Client: The target is the plasmid stabilization system protein from Limnochorda pilosa: MGRVRFHEQAEQELVDAARYYESKSPGLGFAFLDEVERATAEIVEHPEAAPRIRGLIRRKLVRRFPYSVMYSAENDVVRMLAIANQKRRPTTGVDVNNWATRCESQWYIQLSPQSSLALGRPGA

The starting nanobody is: EVQLQASGGGLVQAGGSLRLSCAASRSIILVKRAGWYRQAPGKQRELVASIKRDGSTNYPDSVKGRFAISRDNAENTVYLQMNSLKPEDTAVYYCNTGWFGGDEFWGQGTQVTVSS

In silico complex, binder last:
């Protein structure tokens, strides 16, 4: 599994959550982002380990925070469909349908390490 | 895709100050590290300031105490405050950002010229 892609709406959800936590305490938003990165790494390592919630959509819990990563994995690509708040509320069918729509979308942000450049950093 | 716009360069007398800005087209709260680099004609590009997500900064001895990097998540901008400028600081200055998930982007550069 060499590629991770975020749907644009999943990126916005990530940004909104990080901004929220940072507004509560300096550094808390960055701690949240660190835990999402940890979850992403665990997904990449074992993309089929997390339970499916509907169809190809799987849910990975984020540590310390009441959030989950909704994702799908196929053809060596992990697609991050949503960063969803799980404040002890059941996920609704409307939520799952929205995430399924994202699964069919072509608007993803590439987060692959392979987008690191062959530019060669002078003076690094 | 992220675009970075570097600005704030110009001509300044030795001992003067400039503030460079690096405006991003997406929210910089996702930036893990940002930095400013400079390249004078005939020289290699060198790091002059970096800032990590946790706010920690790093500077080479040549600018330490004179330059200060900062970030403003609300304005999606990374700044370089340059004080006590010297003719040796004359260069094109480039901003660089490393993002959540590993992507790296560079600005186009802004010229800083320090006259004696």
């Amino acid at each position: 599994m060499g590629r991770v892609r975020f749907h644009e709406q999943a990126e916005q959800e990530l940004v909104d959550a990080a901004r929220y936590y940072e507004s509560k305490s300096p550094g808390l938003g960055f701690a949240f982002l660190d835990e999402v990165e940890r979850a992403t790494a665990e997904i990449v390592e074992h993309p089929e380990a997390a339970p499916r919630i509907r169809g190809l959509i799987r849910r990975k819990l984020v540590r310390r925070f009441p959030y989950s990563v909704m994702y799908s994995a196929e053809n060596d690509v992990v697609r991050m469909l949503a960063i969803a708040n799980q404040k002890r509320r059941p996920t609704t069918g409307v939520d799952v349908n929205n995430w399924a729509t994202r699964c069919e979308s072509q608007w993803y942000i590439q987060l692959s390490p392979q987008s690191s450049l062959a530019l060669g950093r002078p003076g690094a | 895709e992220v675009q970075l716009q570097a600005s704030g360069g110009g001509l300044v007398q030795a001992g003067g100050s400039l503030r460079l800005s690096c405006a991003a087209s997406r929210s910089i709260i996702l930036v893990k590290r940002a930095g400013w680099y400079r390249q004078a004609p005939g020289k290699q590009r060198e790091l002059v300031a970096s800032i990590k997500r946790d706010g920690s900064t790093n500077y080479p001895d040549s600018v330490k105490g004179r330059f200060a990097i900062s970030r403003d998540n609300a304005e999606n901008t990374v700044y370089l405050q340059m004080n006590s400028l010297k003719p040796e600081d004359t260069a094109v200055y480039y901003c660089n950002t490393g993002w959540f998930g590993g992507d790296e982007f560079w600005g186009q550069g802004t010229q800083v010229t320090v006259s004696s």

Consultant: All structures and changes in binding discussed here are computed predictions, with no measurement to confirm them.

Client: What does Leu30Phe do, numbering the nanobody sequentially along its chain?

Consultant: Leu30, in CDR1, rests against the target's helical residues Glu11, Leu14, Val15 and Leu33. The variant is expected to be a much weaker binder, so the starting design remains the reference. No reliable binding arrangement emerges, perhaps because a rigid aromatic ring is too bulky for this mostly hydrophobic patch.

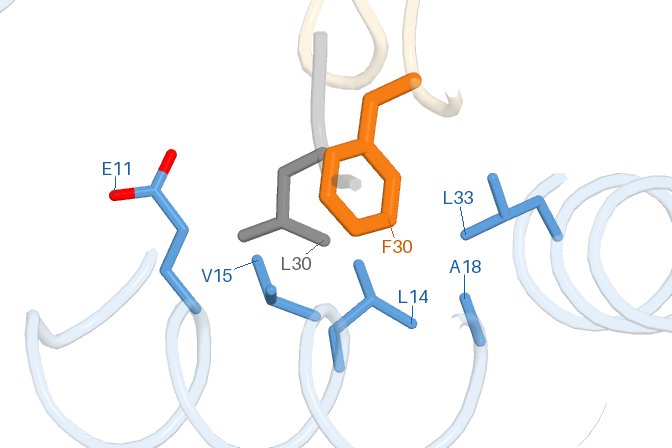
Leu30Phe near target Glu11, Leu14, Val15 and Leu33, with the old side chain gray, the new one orange and target residues blue. Dashes in these pictures mark polar contacts in a single prediction; the discussion ignores those that don't recur across predictions.

Client: And Leu30Val, on the same patch?

Consultant: That is computed to be unfavorable, and leucine stays. The binder shifts, with valine touching target Leu14 and Val15 but losing Glu11 and Leu33. It is still hydrophobic, but probably too short to span the site.

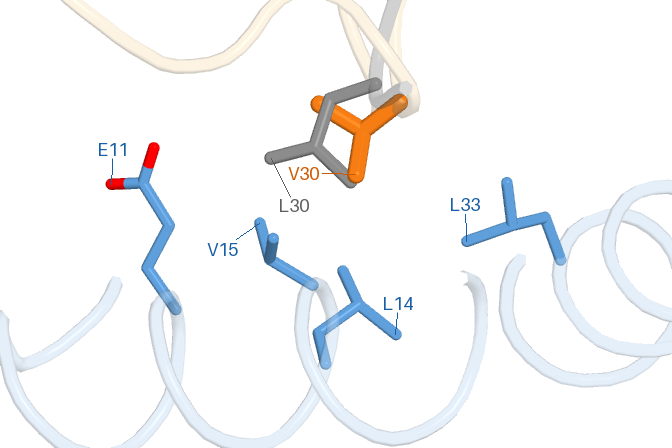
Leu30Val with target Glu11, Leu14, Val15 and Leu33.

Client: What about Phe100Leu in CDR3?

Consultant: Phe100 lies against the target's strand residue Phe6 and helical Leu14, Leu33, Val36 and Glu37. Predicted binding is essentially unchanged, and the reference keeps phenylalanine. After a shift in pose, leucine reaches the same residues, suggesting that hydrophobic bulk matters here more than aromaticity.

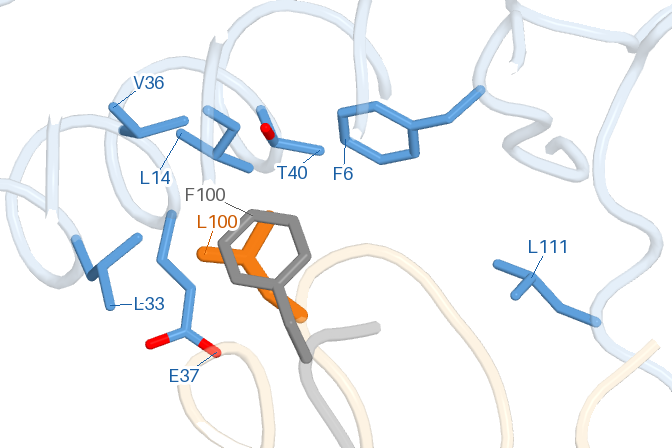
Phe100Leu among target Phe6, Leu14, Leu33, Val36 and Glu37.

Client: How does Gly101Leu+Glu104Lys fare?

Consultant: In CDR3, Gly101 only grazes target Glu37, Leu111 and Ser112, while Glu104 brushes Leu117 and Arg121. This variant is expected to be a stronger binder and becomes the reference. The binder moves, and Leu101 settles against target Phe6, Glu37 and Thr40, with a backbone hydrogen bond to Glu37. Lys104 has no lasting contact. Leucine plausibly covers surface that glycine left bare, but the paired mutations have to share the credit.

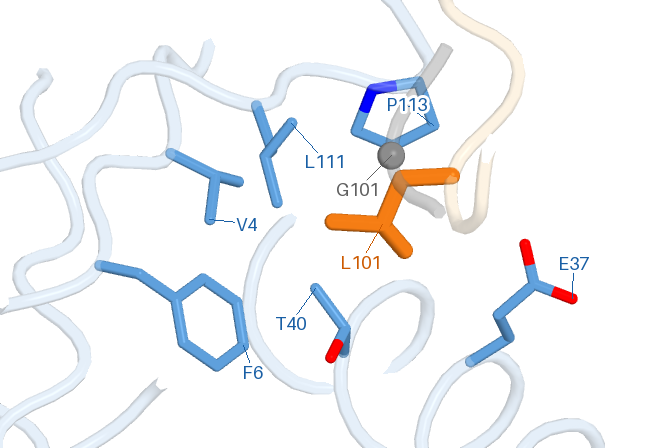
Gly101Leu with target Phe6, Glu37, Thr40 and Leu111.

Client: What happens with Ile29Val+Leu30Phe?

Consultant: Ile29, in CDR1, sits on target Val15, Ala18 and Arg19, and Leu30 occupies its patch around Leu14 and Leu33. The pair is computed to be strongly unfavorable and is dropped. The model cannot place the binder with confidence. Leu30Phe alone did likewise in the starting design, so it may suffice as an explanation, leaving the effect of Ile29Val unknown.

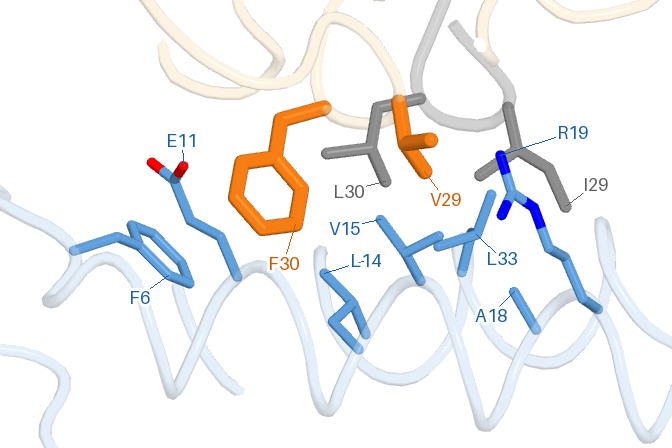
Ile29Val+Leu30Phe near target Leu14, Val15, Ala18, Arg19 and Leu33.

Client: And Leu101Phe?

Consultant: Leu101 contacts target Phe6, Glu37 and Thr40, and its backbone bonds to Glu37. With phenylalanine, the nanobody is expected to be a weaker binder, so the reference stands. In a shifted pose the ring meets target Phe6 and Leu111, giving up Thr40, Glu37 and the hydrogen bond. It seems to fit less well beside the helix than leucine does.

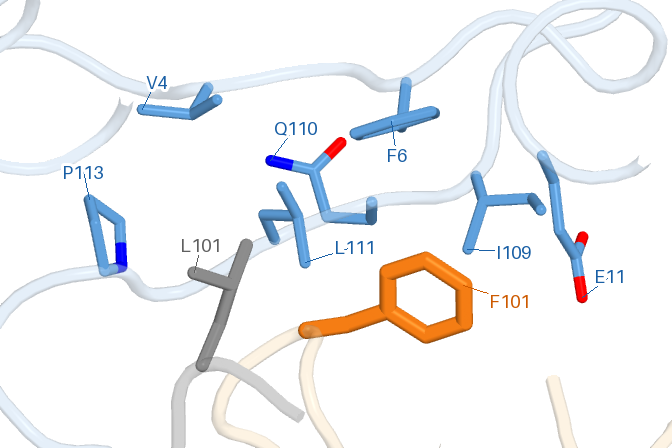
Leu101Phe with target Phe6, Ile109 and Leu111.

Client: What does Arg26Pro do in CDR1?

Consultant: Arg26 touches target Ile109 and Glu11, forming a salt bridge with the latter. The mutation is computed to be favorable and enters the reference. Proline still touches Glu11, without the bridge. As the pose adjusts, binder Val2 and Phe100 gain target Leu111, and Ile29 gains Glu22. Binder Ser27 loses its hydrogen bond to target Arg19, Leu30 leaves Glu11, and Arg53 leaves Leu33. Proline may stiffen the loop in a useful shape, though this exchange of contacts does not clearly explain the gain.

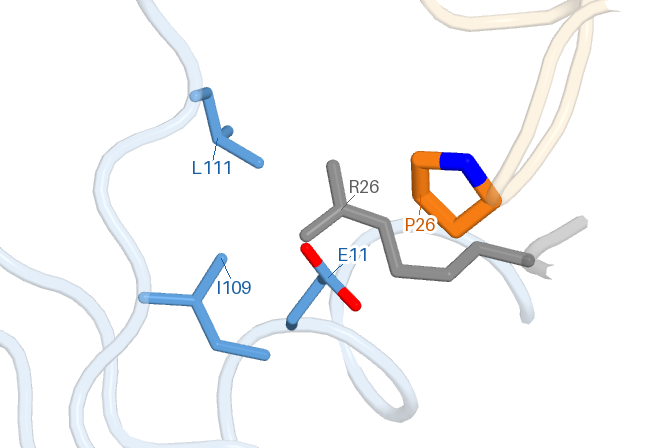
Arg26Pro with target Glu11, Ile109 and Leu111.

Client: What about Leu30Asp?

Consultant: Leu30 now lies on target Leu14, Val15 and Leu33. The variant is expected to be a far weaker binder and is set aside. It has no dependable pose, probably because burying a carboxylate among hydrocarbon side chains strips away its water and offers nothing in return.

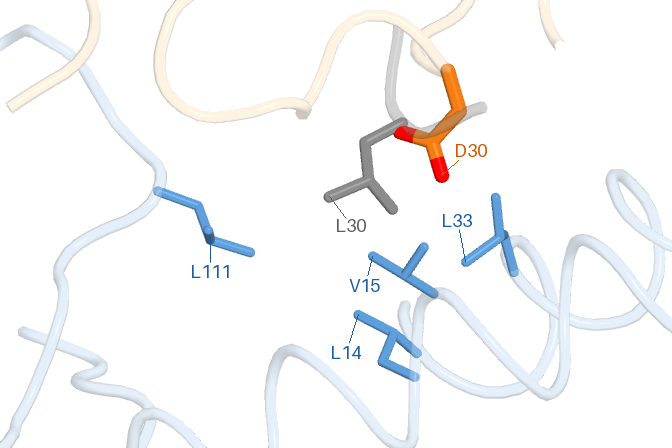
Leu30Asp laid onto the reference pose, with target Leu14, Val15 and Leu33.

Client: How about Ile29Leu+Gly102Ser?

Consultant: Ile29 spans target Val15, Ala18, Arg19, Glu22 and Phe30, while Gly102 in CDR3 has no consistent partner. Together the mutations are computed to be very unfavorable, and neither is kept. The binder shifts, and Leu29 retains Ala18, Arg19 and Phe30 but loses Val15 and Glu22. Ser102 gains a hydrogen bond to target Ser112, while Leu101 loses its backbone bond to Glu37. Altered branching at 29 or lost glycine flexibility at 102 could be responsible, or both.

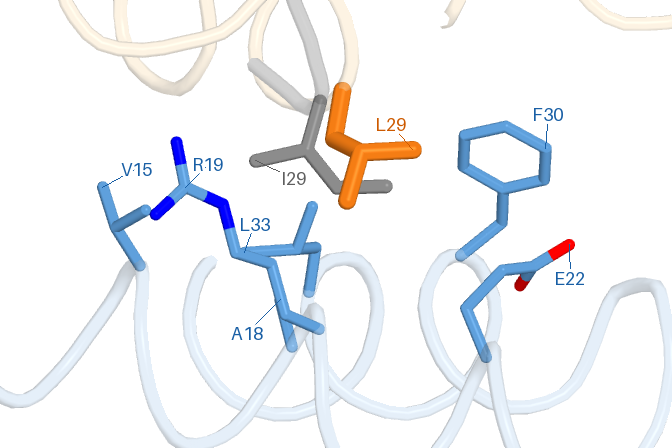
Ile29Leu with target Val15, Ala18, Arg19, Glu22 and Phe30.

Client: And Phe105Glu?

Consultant: Phe105, at the end of CDR3, leans on target Pro113. A weaker binder is expected, so phenylalanine stays. Glu105 touches target Gln110 in a shifted pose. Binder Leu30 regains target Glu11, Lys104 forms a salt bridge with it, and Asp103 makes a backbone hydrogen bond with Ser112. However, binder Val2 loses target Leu111, Ile29 loses Glu22, and Phe100 loses Leu33. The new polar links apparently do not repay the lost packing.

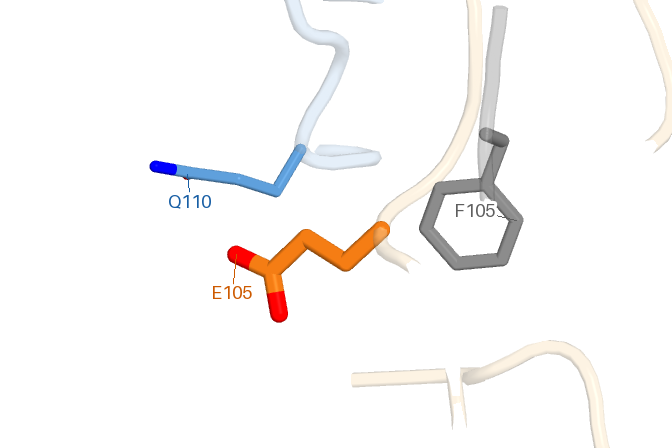
Phe105Glu with target Gln110, the old binder laid onto the new pose.

Client: What does Lys104Arg change?

Consultant: Lys104 has no persistent contact with the target. The swap is computed to be neutral, and the reference keeps lysine. Arginine finds no steady partner either, as might be expected when one positive side chain replaces another outside the interface.

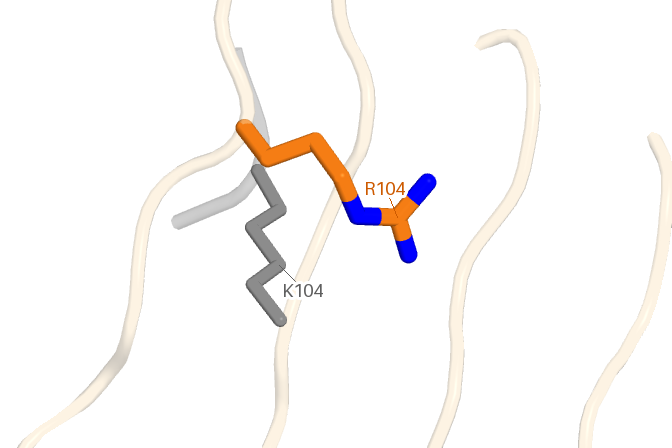
Lys104Arg, with no target residue close enough to be drawn.

Client: What about Asp103Leu?

Consultant: Asp103, in CDR3, makes only glancing contact with the target's loop residue Ser112. The variant is expected to be a stronger binder and takes over as the reference. With a shift in pose, Leu103 rests on the target's strand residue Leu111, which binder Val2 and Phe100 no longer touch. A leucine probably covers this hydrophobic side chain better than a charged aspartate could.

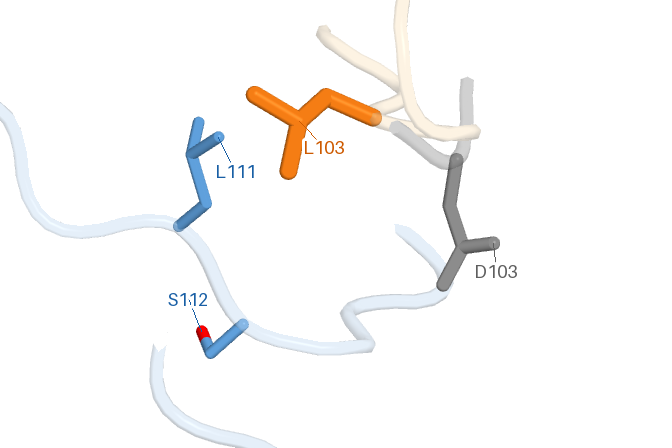
Asp103Leu with target Leu111 and Ser112, the old binder laid onto the new pose.

Client: And Leu30Gly?

Consultant: Leu30 still covers target Leu14, Val15 and Leu33. Removing its side chain is computed to be highly unfavorable, so the reference is unchanged. No convincing complex is found. Glycine would leave the patch unfilled and may also loosen CDR1.

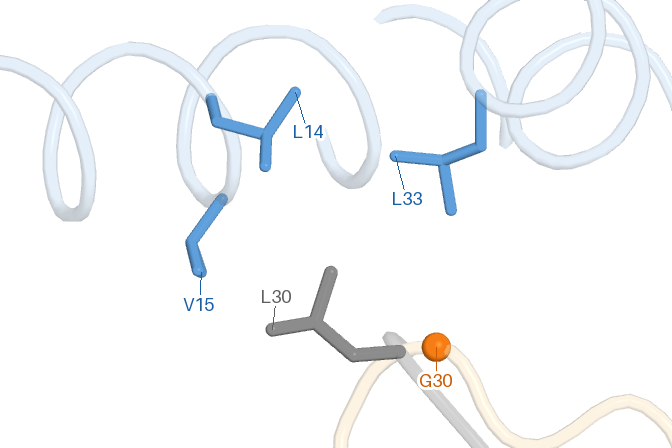
Leu30Gly laid onto the reference pose, with target Leu14, Val15 and Leu33.

Client: How does Arg53Trp fare in CDR2?

Consultant: Arg53 lies against target Phe30 and forms a salt bridge with Asp34. This variant is expected to be a much weaker binder and is not carried forward. Its placement on the target is uncertain. Tryptophan could in principle pack against Phe30, but it cannot supply the charge pairing, and its bulk may not fit.

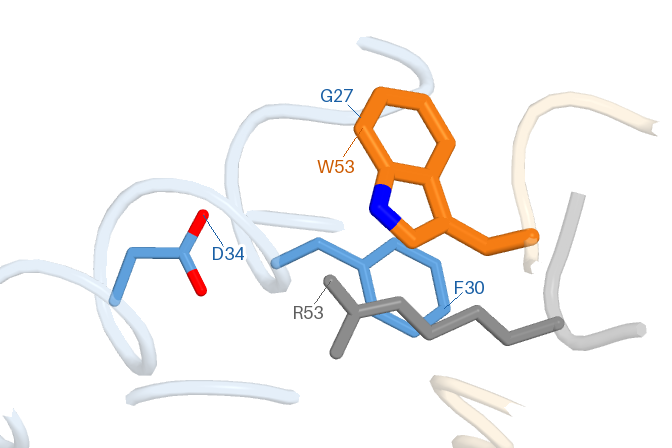
Arg53Trp near target Gly27, Phe30 and Asp34.

Client: What happens with Leu30Lys+Lys104Arg?

Consultant: Leu30 sits on target Leu14, Val15 and Leu33, and Lys104 has no stable partner. The combination is computed to be strongly unfavorable, and the reference holds. The binder adopts a different pose, with Lys30 leaving the patch for target Phe30 and Arg104 just brushing Leu111. Since Lys104Arg alone was neutral in an earlier reference, the likely cause is the charge at 30, on a site that seems to need leucine's shape and hydrophobicity.

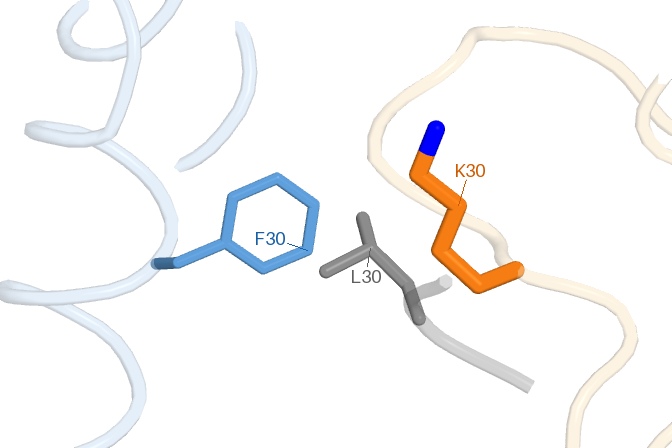
Leu30Lys with target Phe30, the old binder laid onto the new pose.

Client: And Arg53Asn+Leu101Gln?

Consultant: Arg53 engages target Phe30 and Asp34, while Leu101 meets Phe6, Glu37 and Thr40 and bonds to Glu37 through its backbone. A far weaker binder is expected, and both mutations are discarded. No trustworthy pose results. Asparagine cannot form the salt bridge, and glutamine brings a polar group toward Phe6, but their separate effects are unknown.

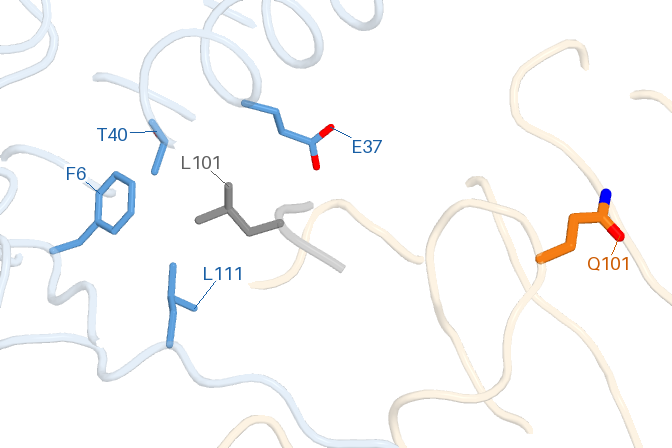
Leu101Gln laid onto the reference pose, with target Phe6, Glu37, Thr40 and Leu111.

Client: Which design comes out best overall?

Consultant: The one carrying Arg26Pro+Gly101Leu+Asp103Leu+Glu104Lys. It is expected to be a much stronger binder than the starting design, and its interface is predicted with confidence. Its sequence is: EVQLQASGGGLVQAGGSLRLSCAASPSIILVKRAGWYRQAPGKQRELVASIKRDGSTNYPDSVKGRFAISRDNAENTVYLQMNSLKPEDTAVYYCNTGWFLGLKFWGQGTQVTVSS

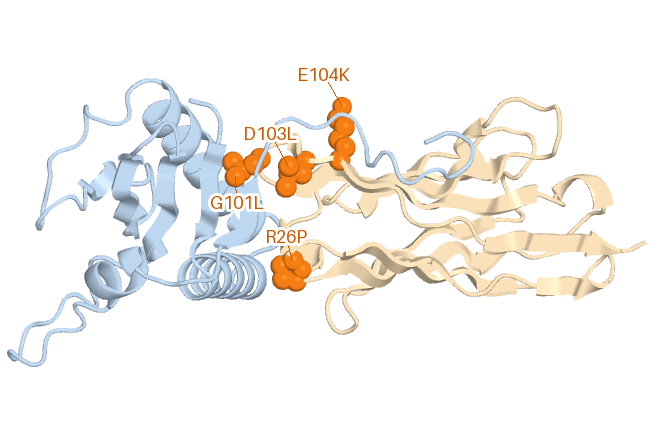
The final complex, with the target pale blue, the binder pale orange and the side chains that differ from the start as orange spheres.

Client: So what does this target want from a binder?

Consultant: The predictions favor closely fitted hydrophobic side chains on its helices and neighboring strands. Binder position 30 needs leucine against target Leu14, Val15 and Leu33, and Ile29 extends that contact toward Ala18 and Phe30. Position 100 accepts phenylalanine or leucine between target Phe6, Leu33 and Val36. Leucine is favored at 101, beside Phe6 and Thr40 with a backbone bond to Glu37, and at 103, on Leu111. Proline is preferred to arginine at 26, while 104 tolerates lysine or arginine.

Alongside this packing, the favored design pairs binder Arg53 with target Asp34 and binder Lys32 with target Glu37, although Lys32 is never varied. The predictions argue against smaller, aromatic or charged residues at 30, phenylalanine at 101, tryptophan at 53 and glutamate at 105. They also discourage accepting new hydrogen bonds or salt bridges at the expense of the existing hydrophobic fit.